The binder covered a largely hydrophobic helical patch, and the loop leading into it, on the phosphocarrier protein HPr from a Chloroflexota bacterium. All structures and binding effects described here were predicted by a model, and none is an experimental finding.

Target sequence: MASIDLTVRNPSGLHARPAARFVQAAGRFSSKITVENLDREGSPSIDAKSILLVMTIGVGKGDRIRITALGDDAEPALEALREAVESGLGEPVGT

Starting nanobody sequence: QVQLQESGGGLVQAGGSLRLSCAASGNIYRIKNMGWYRQAPGKEREFVASISRSGNTEYADSVKGRFTISRDNAKNTVYLQMNSLKPEDTAVYYCAVEAYLEDNPGELYLYWGQGTQVTVSS

Predicted structure:
């Protein structure tokens, strides 16, 4: 089991098309992958491979998330998701 | 290209029940999660319930114990049984379906229904 903490910096956070891009990146891997919003009190850890569920944790610009992966490809999965998030999930990023 | 056909909405007295249905059709390779969102006048669209292909469910706290989501994978149809309805359940209910398409089976798409009105009178 491995995890990373990231700050989401794209304008839409994990909503709409950025959510779909995040989910597509997670879906490339066989590991079980979950995500939670560290800046939302009581946030559940949800299936990162579902667009429907990713949108429910209310991740906006500037929120911190924790991505957890369990499986044989957990480390490459987390690296791919870090790269996707840091690249802005198809939106321009600022600072 | 996926079409969603929603049905089952309407007007009901408080304490009553309704059953929503949503059938997906089109060039679908595989449907992943299906679910329902709702939007009341002047409010943001909010999550109601979801169900995975294997039957795992999630519910918003405001509907737990009163609403039941189910699906028929052979018919690509999702259902929402709404019991013990309250005036605050009044909203437009939107079916949401995640699908892989036959012509791009590596990419997951989210589709929304047109919405069906549910009105709960006191």
């Amino acid at each position: 089991m491995a995890s990373i903490d990231l700050t989401v910096r794209n304008p839409s956070g994990l909503h709409a098309r950025p959510a779909a891009r995040f989910v597509q990146a997670a879906g490339r891997f066989s590991s079980k992958i979950t995500v939670e919003n560290l800046d939302r009190e009581g946030s559940p850890s949800i299936d990162a491979k579902s667009i429907l569920l990713v949108m429910t944790i209310g991740v906006g610009k500037g929120d911190r998330i924790r991505i957890t992966a369990l499986g044989d490809d957990a480390e490459p999965a987390l690296e791919a998701l870090r790269e996707a998030v840091e690249s802005g999930l198809g939106e321009p990023v600022g600072t | 290209q996926v079409q969603l056909q929603e049905s089952g909405g309407g007007l009901v007295q408080a304490g009553g029940s309704l059953r929503l249905s949503c059938a997906a059709s089109g060039n679908i390779y595989r449907i992943k999660n299906m679910g329902w969102y709702r939007q009341a006048p002047g409010k943001e669209r909010e999550f109601v319930a979801s169900i995975s292909r294997s039957g795992n469910t999630e519910y918003a706290d405001s509907v737990k114990g009163r609403f039941t989501i189910s699906r028929d994978n052979a018919k690509n149809t999702v259902y929402l049984q709404m019991n013990s309805l309250k005036p605050e359940d009044t909203a437009v209910y939107y079916c949401a379906v995640e699908a892989y398409l036959e012509d791009n089976p590596g990419e997951l798409y989210l589709y929304w229904g047109q919405g069906t009105q549910v009105t709960v009178s006191s």

Residues are numbered sequentially along each chain, not by an antibody scheme, and every swap was in the binder. At the start, binder N33 and E98 hydrogen-bonded to target S50, while nonpolar side chains rested on target I51, L52, L53, M55 and T56.

## Mutant 1

The swaps were N to E at position 33 and G to S at position 35, in CDR1, and E to D at position 98, in CDR3. N33 and E98 had bonded to target S50, E98 also to the backbone of target I51 and L52, and G35 had grazed L52. Swapped into the starting design, these changes impaired predicted binding. No reliable pose emerged, so the cause was unclear, and the starting design was kept.

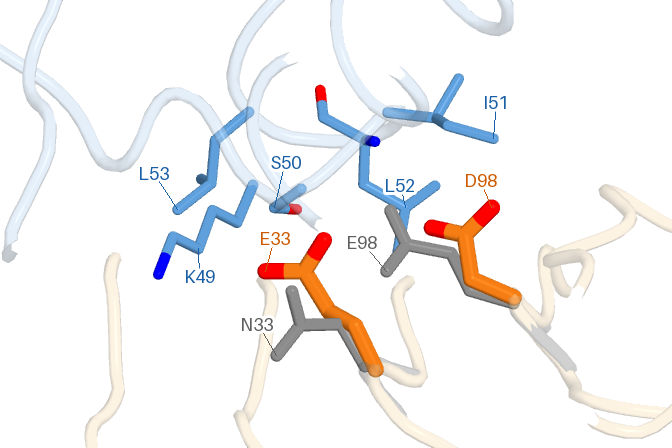
E to D at 98 and N to E at 33, overlaid on the earlier pose near target K49 to L53, with old side chains gray, new ones orange and target residues blue. Here and below, any dashes link polar atoms that lie close in one sampled model; a bond that most other predictions lack is treated as absent in the text.

## Mutant 2

The swap was E to L at position 58, in CDR2, where the glutamate had rested on target L53. With it, predicted binding improved greatly. L58 lay against target P44, binder K32 traded its backbone bond to target K49 for a salt bridge with target D47, and binder N33 reached target L53. Leucine probably suited these nonpolar surroundings better than a charge did. This became the best design so far.

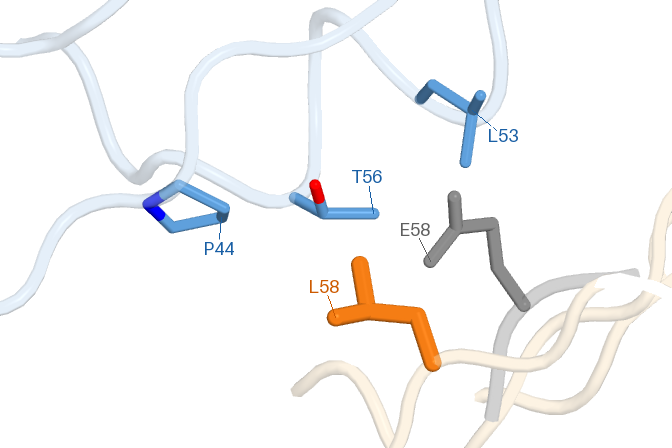
E to L at 58, with target P44, L53 and T56.

## Mutant 3

The swaps were E to R at position 98 and L to Y at position 110, in CDR3. E98 had bonded to target S50 and the adjoining backbone, and L110 had touched target I51 and M55. So edited, the binder was expected to bind far less strongly, and the swaps were dropped. The model could not place it confidently. Arginine cannot accept hydrogen bonds from backbone amides as glutamate can, although tyrosine's bulk may also have mattered.

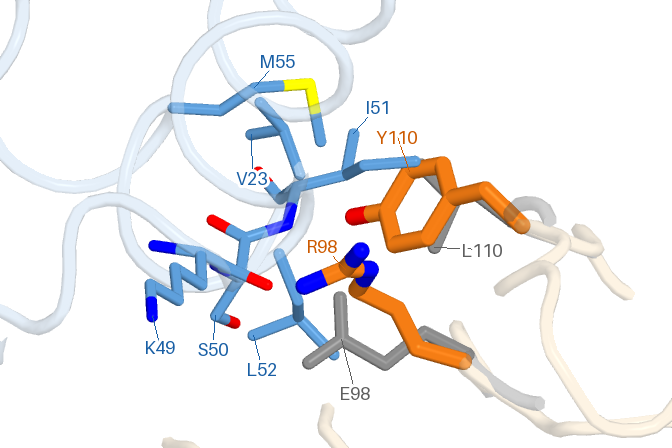
E to R at 98 and L to Y at 110, overlaid on the earlier pose near target S50, I51, L52 and M55.

## Mutant 4

The swaps were N to D at position 33, E to D at position 98 and D to S at position 103. N33 and E98 had both bonded to target S50, whereas D103 had no lasting contact. Predicted affinity was about the same as that of the best design so far, which was retained. D98 preserved the glutamate's contacts. D33 kept its bond but sat near the like charge of target D47, and binder L108 left target I51. Gains and losses may have cancelled.

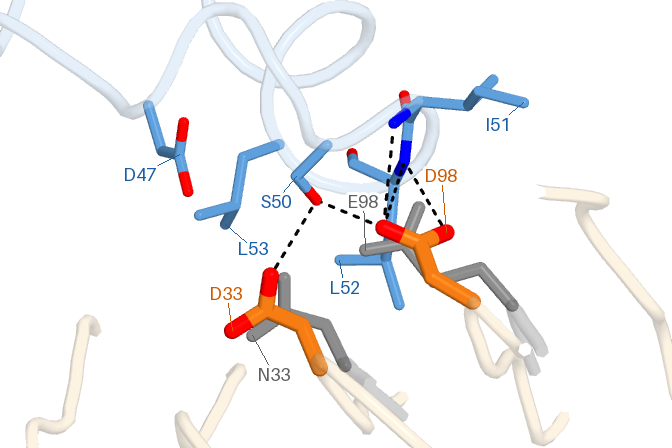
E to D at 98 and N to D at 33, with target D47 and S50 to L53.

## Mutant 5

The swaps were N to Q at position 33, G to S at position 35 and L to T at position 110. N33 had contacted target S50, L52 and L53, G35 had skimmed L52, and L110 had touched I51 and M55. Swapped into the best design so far, they severely impaired predicted binding and were discarded. The pose was uncertain, but crowding in CDR1 or lost hydrophobic cover at 110 could have contributed.

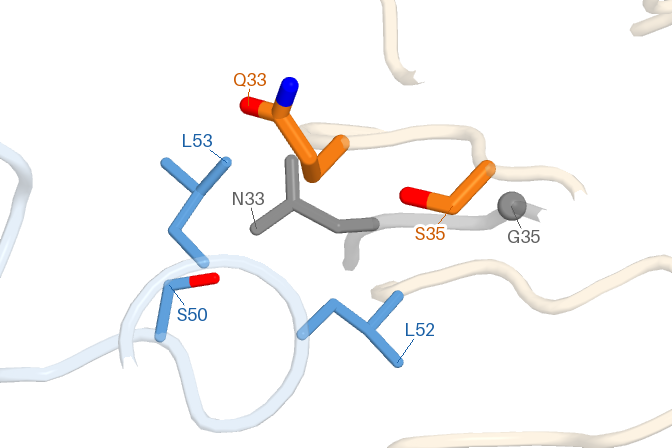
N to Q at 33 and G to S at 35, with target S50, L52 and L53.

## Mutant 6

The swaps were E to D at position 98, which had bonded to target S50 and the nearby backbone, and L to F at position 110, which had touched target I51 and M55. With both, predicted binding weakened sharply, and neither was kept. No dependable pose resulted. Because mutant 4 had tolerated D98, the rigid ring at 110 was the likelier cause.

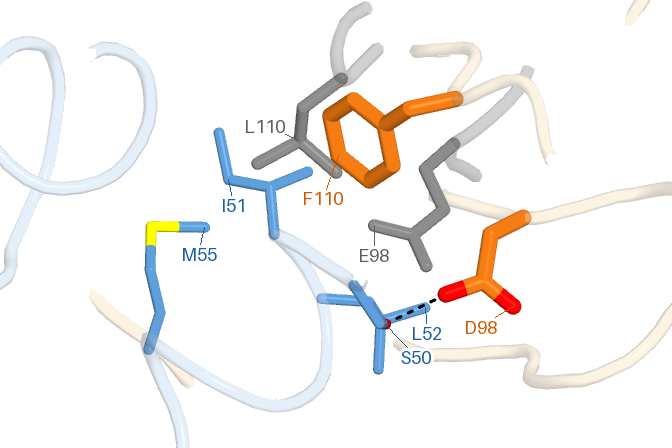
E to D at 98 and L to F at 110, with target S50, I51, L52 and M55.

## Mutant 7

The swap was L to Q at position 108, in CDR3, where leucine had leaned on target I51. The edited binder was predicted to bind much less strongly and was set aside. Q108 bonded to the backbone of target K49 but left I51, while binder L110 lost target M55 and binder K32 lost target S50. In this setting, the new bond apparently did not repay the lost packing.

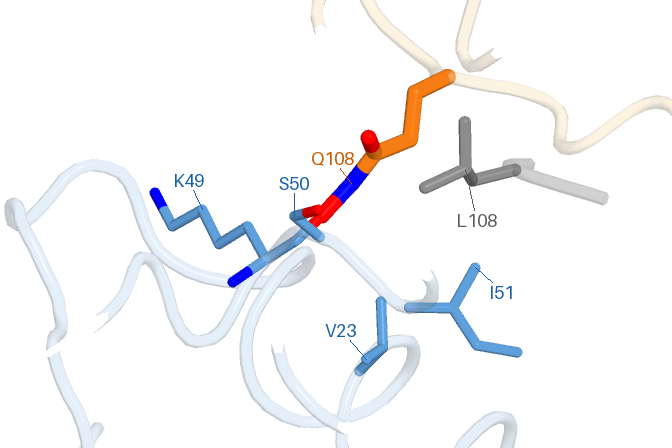
L to Q at 108, with target V23, K49, S50 and I51.

## Mutant 8

The swaps were K to Q at position 32 and M to V at position 34, in CDR1. K32 had formed the salt bridge with target D47, and M34 had only brushed target L52. Computed affinity was far below that of the best design so far, which stood. No trustworthy pose was found. Losing the positive charge was a plausible cause, though valine could also have disturbed the binder's fold.

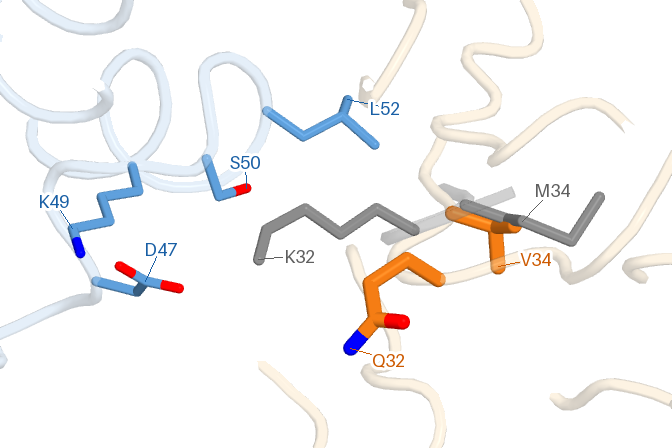
K to Q at 32 and M to V at 34, with target D47, K49, S50 and L52.

## Mutant 9

The swaps, all in CDR3, were A to L at position 96, E to D at position 98 and L to Q at position 108. A96 had touched target L52, E98 had bonded to target S50 and the adjoining backbone, and L108 had touched target I51. Introduced together, they boosted predicted binding, giving a new best design so far. L96 stayed on L52 and D98 kept the hydrogen bonds. Unlike in mutant 7, Q108 both rested on I51 and bonded to the backbone of target K49 and I51. The shorter acid may have made room for it, although no swap could be credited alone.

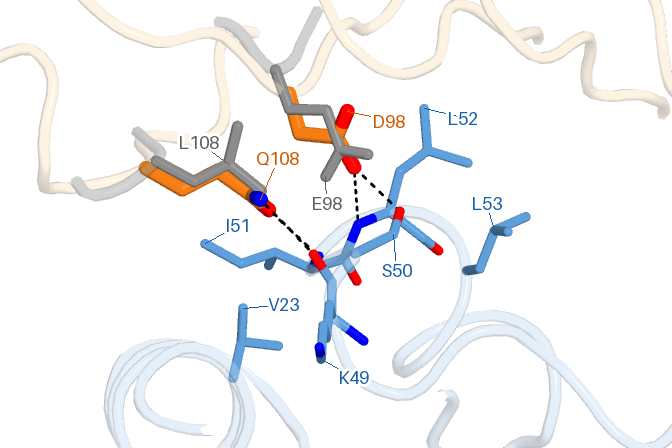
E to D at 98 and L to Q at 108, with target V23 and K49 to L53.

## Mutant 10

The swaps were L to Y at position 96, which had touched target L52, and D to N at position 98, which had bonded to target S50 and the backbone of I51 and L52. With these, modelled binding weakened greatly, and both were dropped. The binder had no well-defined pose. Tyrosine may have been too large, or the neutral amide a poorer partner for the backbone.

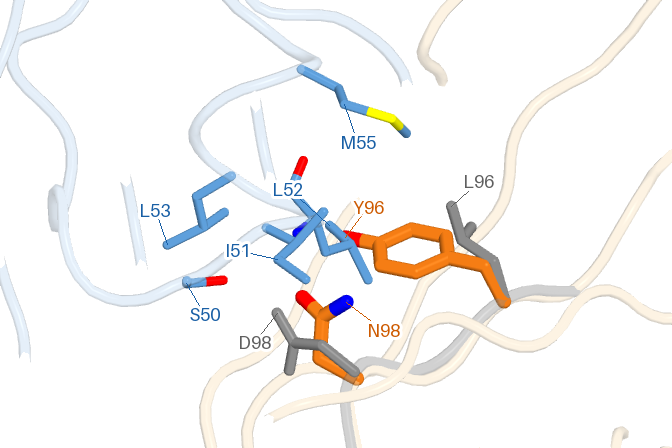
D to N at 98 and L to Y at 96, overlaid on the earlier pose near target S50 to L53 and M55.

## Mutant 11

The swap was Y to W at position 109, a CDR3 residue that had grazed target I51. Edited this way, the binder was expected to bind less strongly, so tyrosine stayed. W109 made similarly marginal contact, leaving the decline unexplained.

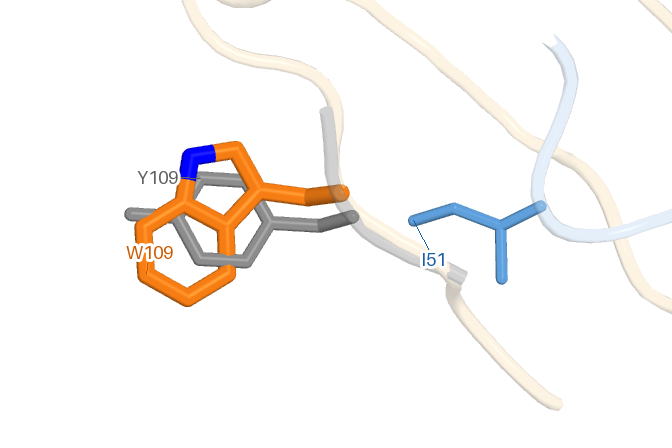
Y to W at 109, with target I51.

## Mutant 12

The swap was Y to D at position 100, in CDR3, where tyrosine had lightly touched target K49. Predicted affinity was far lower than that of the best design so far, and the swap was rejected. D100 formed no steady contact, even with that lysine. Binder K32 slipped off target K49 and S50, and binder D98 lost its bond to target I51. The ring may have been bracing these neighbours.

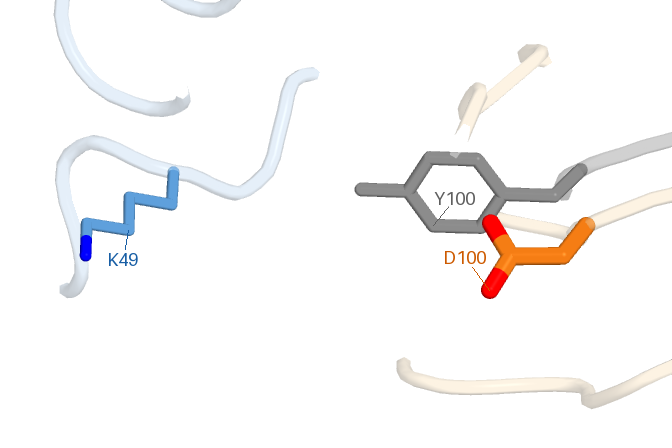
Y to D at 100, with target K49.

## Mutant 13

The swap was D to E at position 98, restoring the original residue where aspartate had bonded to target S50, I51 and L52. Swapped into the best design so far, it strongly impaired predicted binding and was not kept. E98 made the same hydrogen bonds, but binder Q108 lost its bond to target I51, and binder K32 exchanged its packing on target K49 and S50 for a backbone bond to K49. The longer side chain seemed to displace its neighbours.

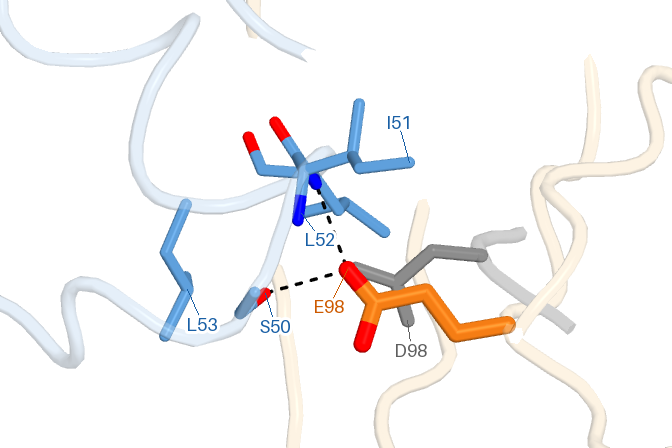
D to E at 98, with target S50 to L53.

## Mutant 14

The swap was D to I at position 98, again replacing the acid bonded to target S50, I51 and L52. With isoleucine, predicted binding fell steeply, so aspartate remained. No credible pose was obtained. A hydrocarbon side chain presumably left the target's hydroxyl and backbone amides without a partner.

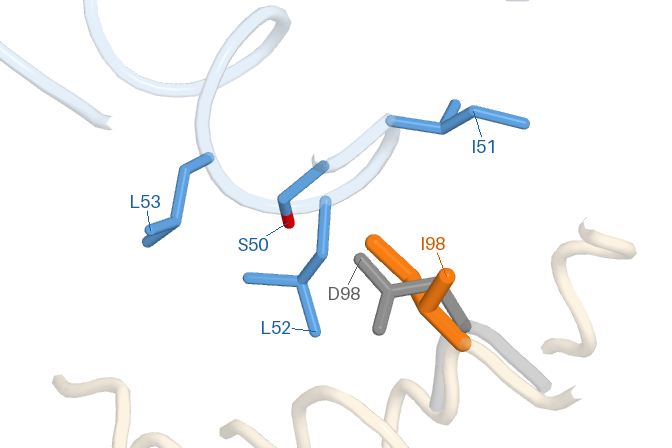
D to I at 98, overlaid on the earlier pose near target S50 to L53.

## Mutant 15

The swaps were L to Y at position 96, E to H at position 107 and L to V at position 110. L96 had touched target L52, E107 had skimmed target Q24, and L110 had covered target I51, L52 and M55. This mutant was computed to bind far less strongly and was discarded. Its pose was unresolved. Both leucines may have fitted the patch better than their replacements, but the effects could not be separated.

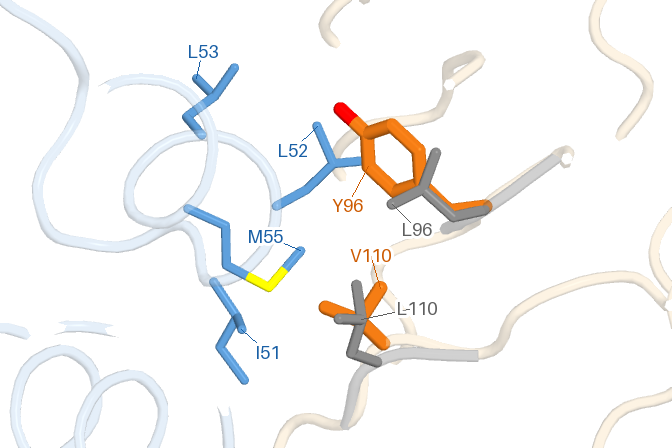
L to V at 110 and L to Y at 96, overlaid on the earlier pose near target I51, L52, L53 and M55.

## Mutant 16

The swaps were N to T at position 33 and S to A at position 50, in CDR2. N33 had bonded to target S50 and touched target L52 and L53, which the binder's own S50 had grazed. Predicted affinity was higher than before, making this the best design so far. Both new residues kept those contacts, and binder D98 stopped packing on L52. The contacts did not explain the gain, though less polar side chains may have suited the target's leucines.

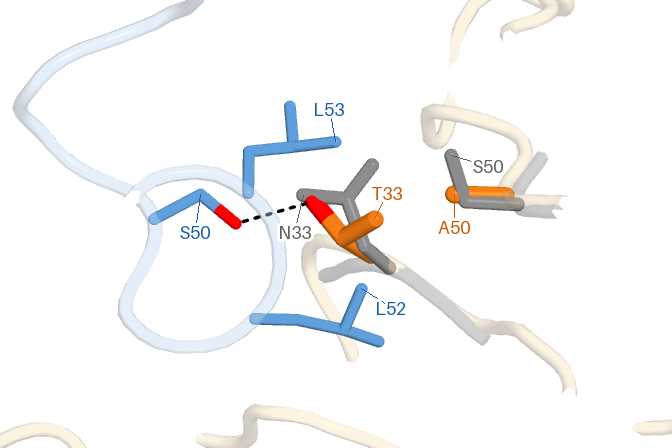
N to T at 33 and S to A at 50, with target S50, L52 and L53.

## Mutant 17

The swap was D to E at position 98, now alongside binder T33 and A50. The aspartate had bonded to target S50 and the backbone of I51 and L52. The change greatly impaired predicted binding and was dropped. E98 lost the bond to L52, and binder K32 and Q108 changed contacts as in mutant 13, again suggesting that glutamate was too long in this setting.

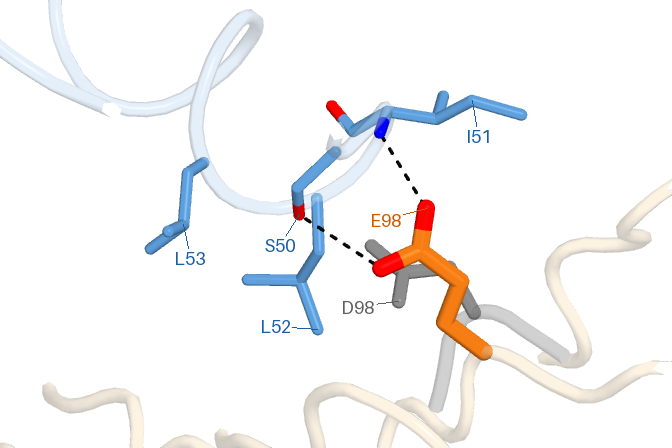
D to E at 98, with target S50 to L53.

## Mutant 18

The swaps were G to N at position 35, which had brushed target L52, and L to F at position 110, which had covered target I51, L52 and M55. With them, predicted binding weakened drastically, and neither was adopted. The model gave no secure pose, and either larger side chain could have crowded the helix.

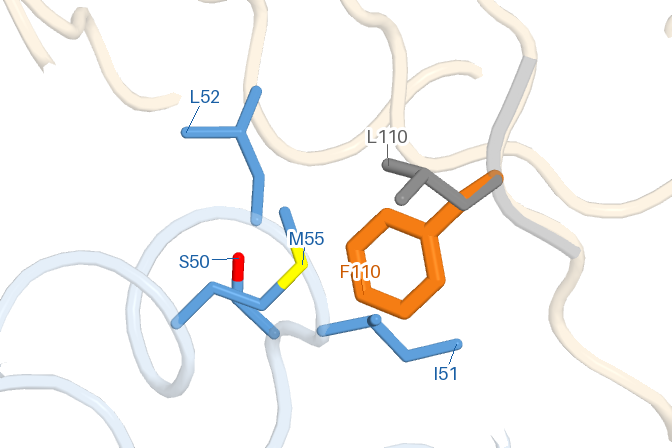
L to F at 110, overlaid on the earlier pose near target S50, I51, L52 and M55.

## Final design and target preferences

Mutant 16 was the best design overall, carrying T33, A50, L58, L96, D98 and Q108. It had a confidently modelled interface and far better predicted binding than the start.

Final sequence: QVQLQESGGGLVQAGGSLRLSCAASGNIYRIKTMGWYRQAPGKEREFVAAISRSGNTLYADSVKGRFTISRDNAKNTVYLQMNSLKPEDTAVYYCLVDAYLEDNPGEQYLYWGQGTQVTVSS

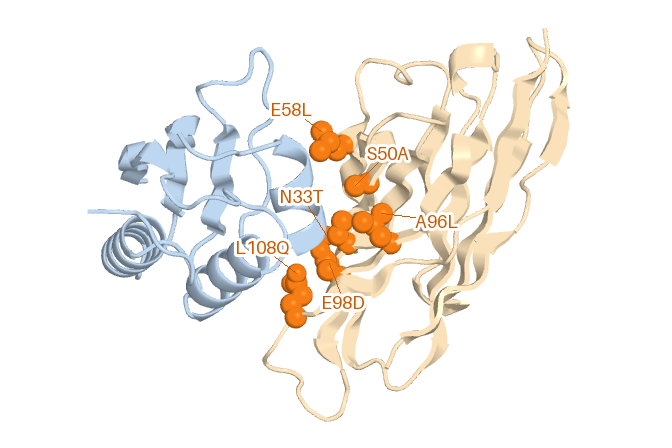
The whole final complex, with the target pale blue, the binder pale orange and side chains that differ from the start as orange spheres.

The predictions favored a polar anchor surrounded by moderately sized hydrophobic side chains. The anchor was an acid at binder position 98, bonded to target S50 and the backbone of I51 and L52. Once L96 and Q108 were present, aspartate was strongly preferred to glutamate. Binder T33 also bonded to target S50, binder K32 paired with target D47, and binder Q108 reached the backbone of target K49 and I51, although that glutamine was favored only together with L96 and D98.

Around this anchor, the predictions favored binder L58 on target P44, L96 on target L52, and L110 across target I51, L52 and M55, with framework F47 remaining on target T56. They disfavored glutamate at 58, isoleucine at 98, aspartate at 100 and tryptophan at 109. Every mutant that replaced K32, G35 or L110, or put tyrosine at 96, also had weaker predicted binding, but each carried other swaps, so the case for avoiding those changes was less certain.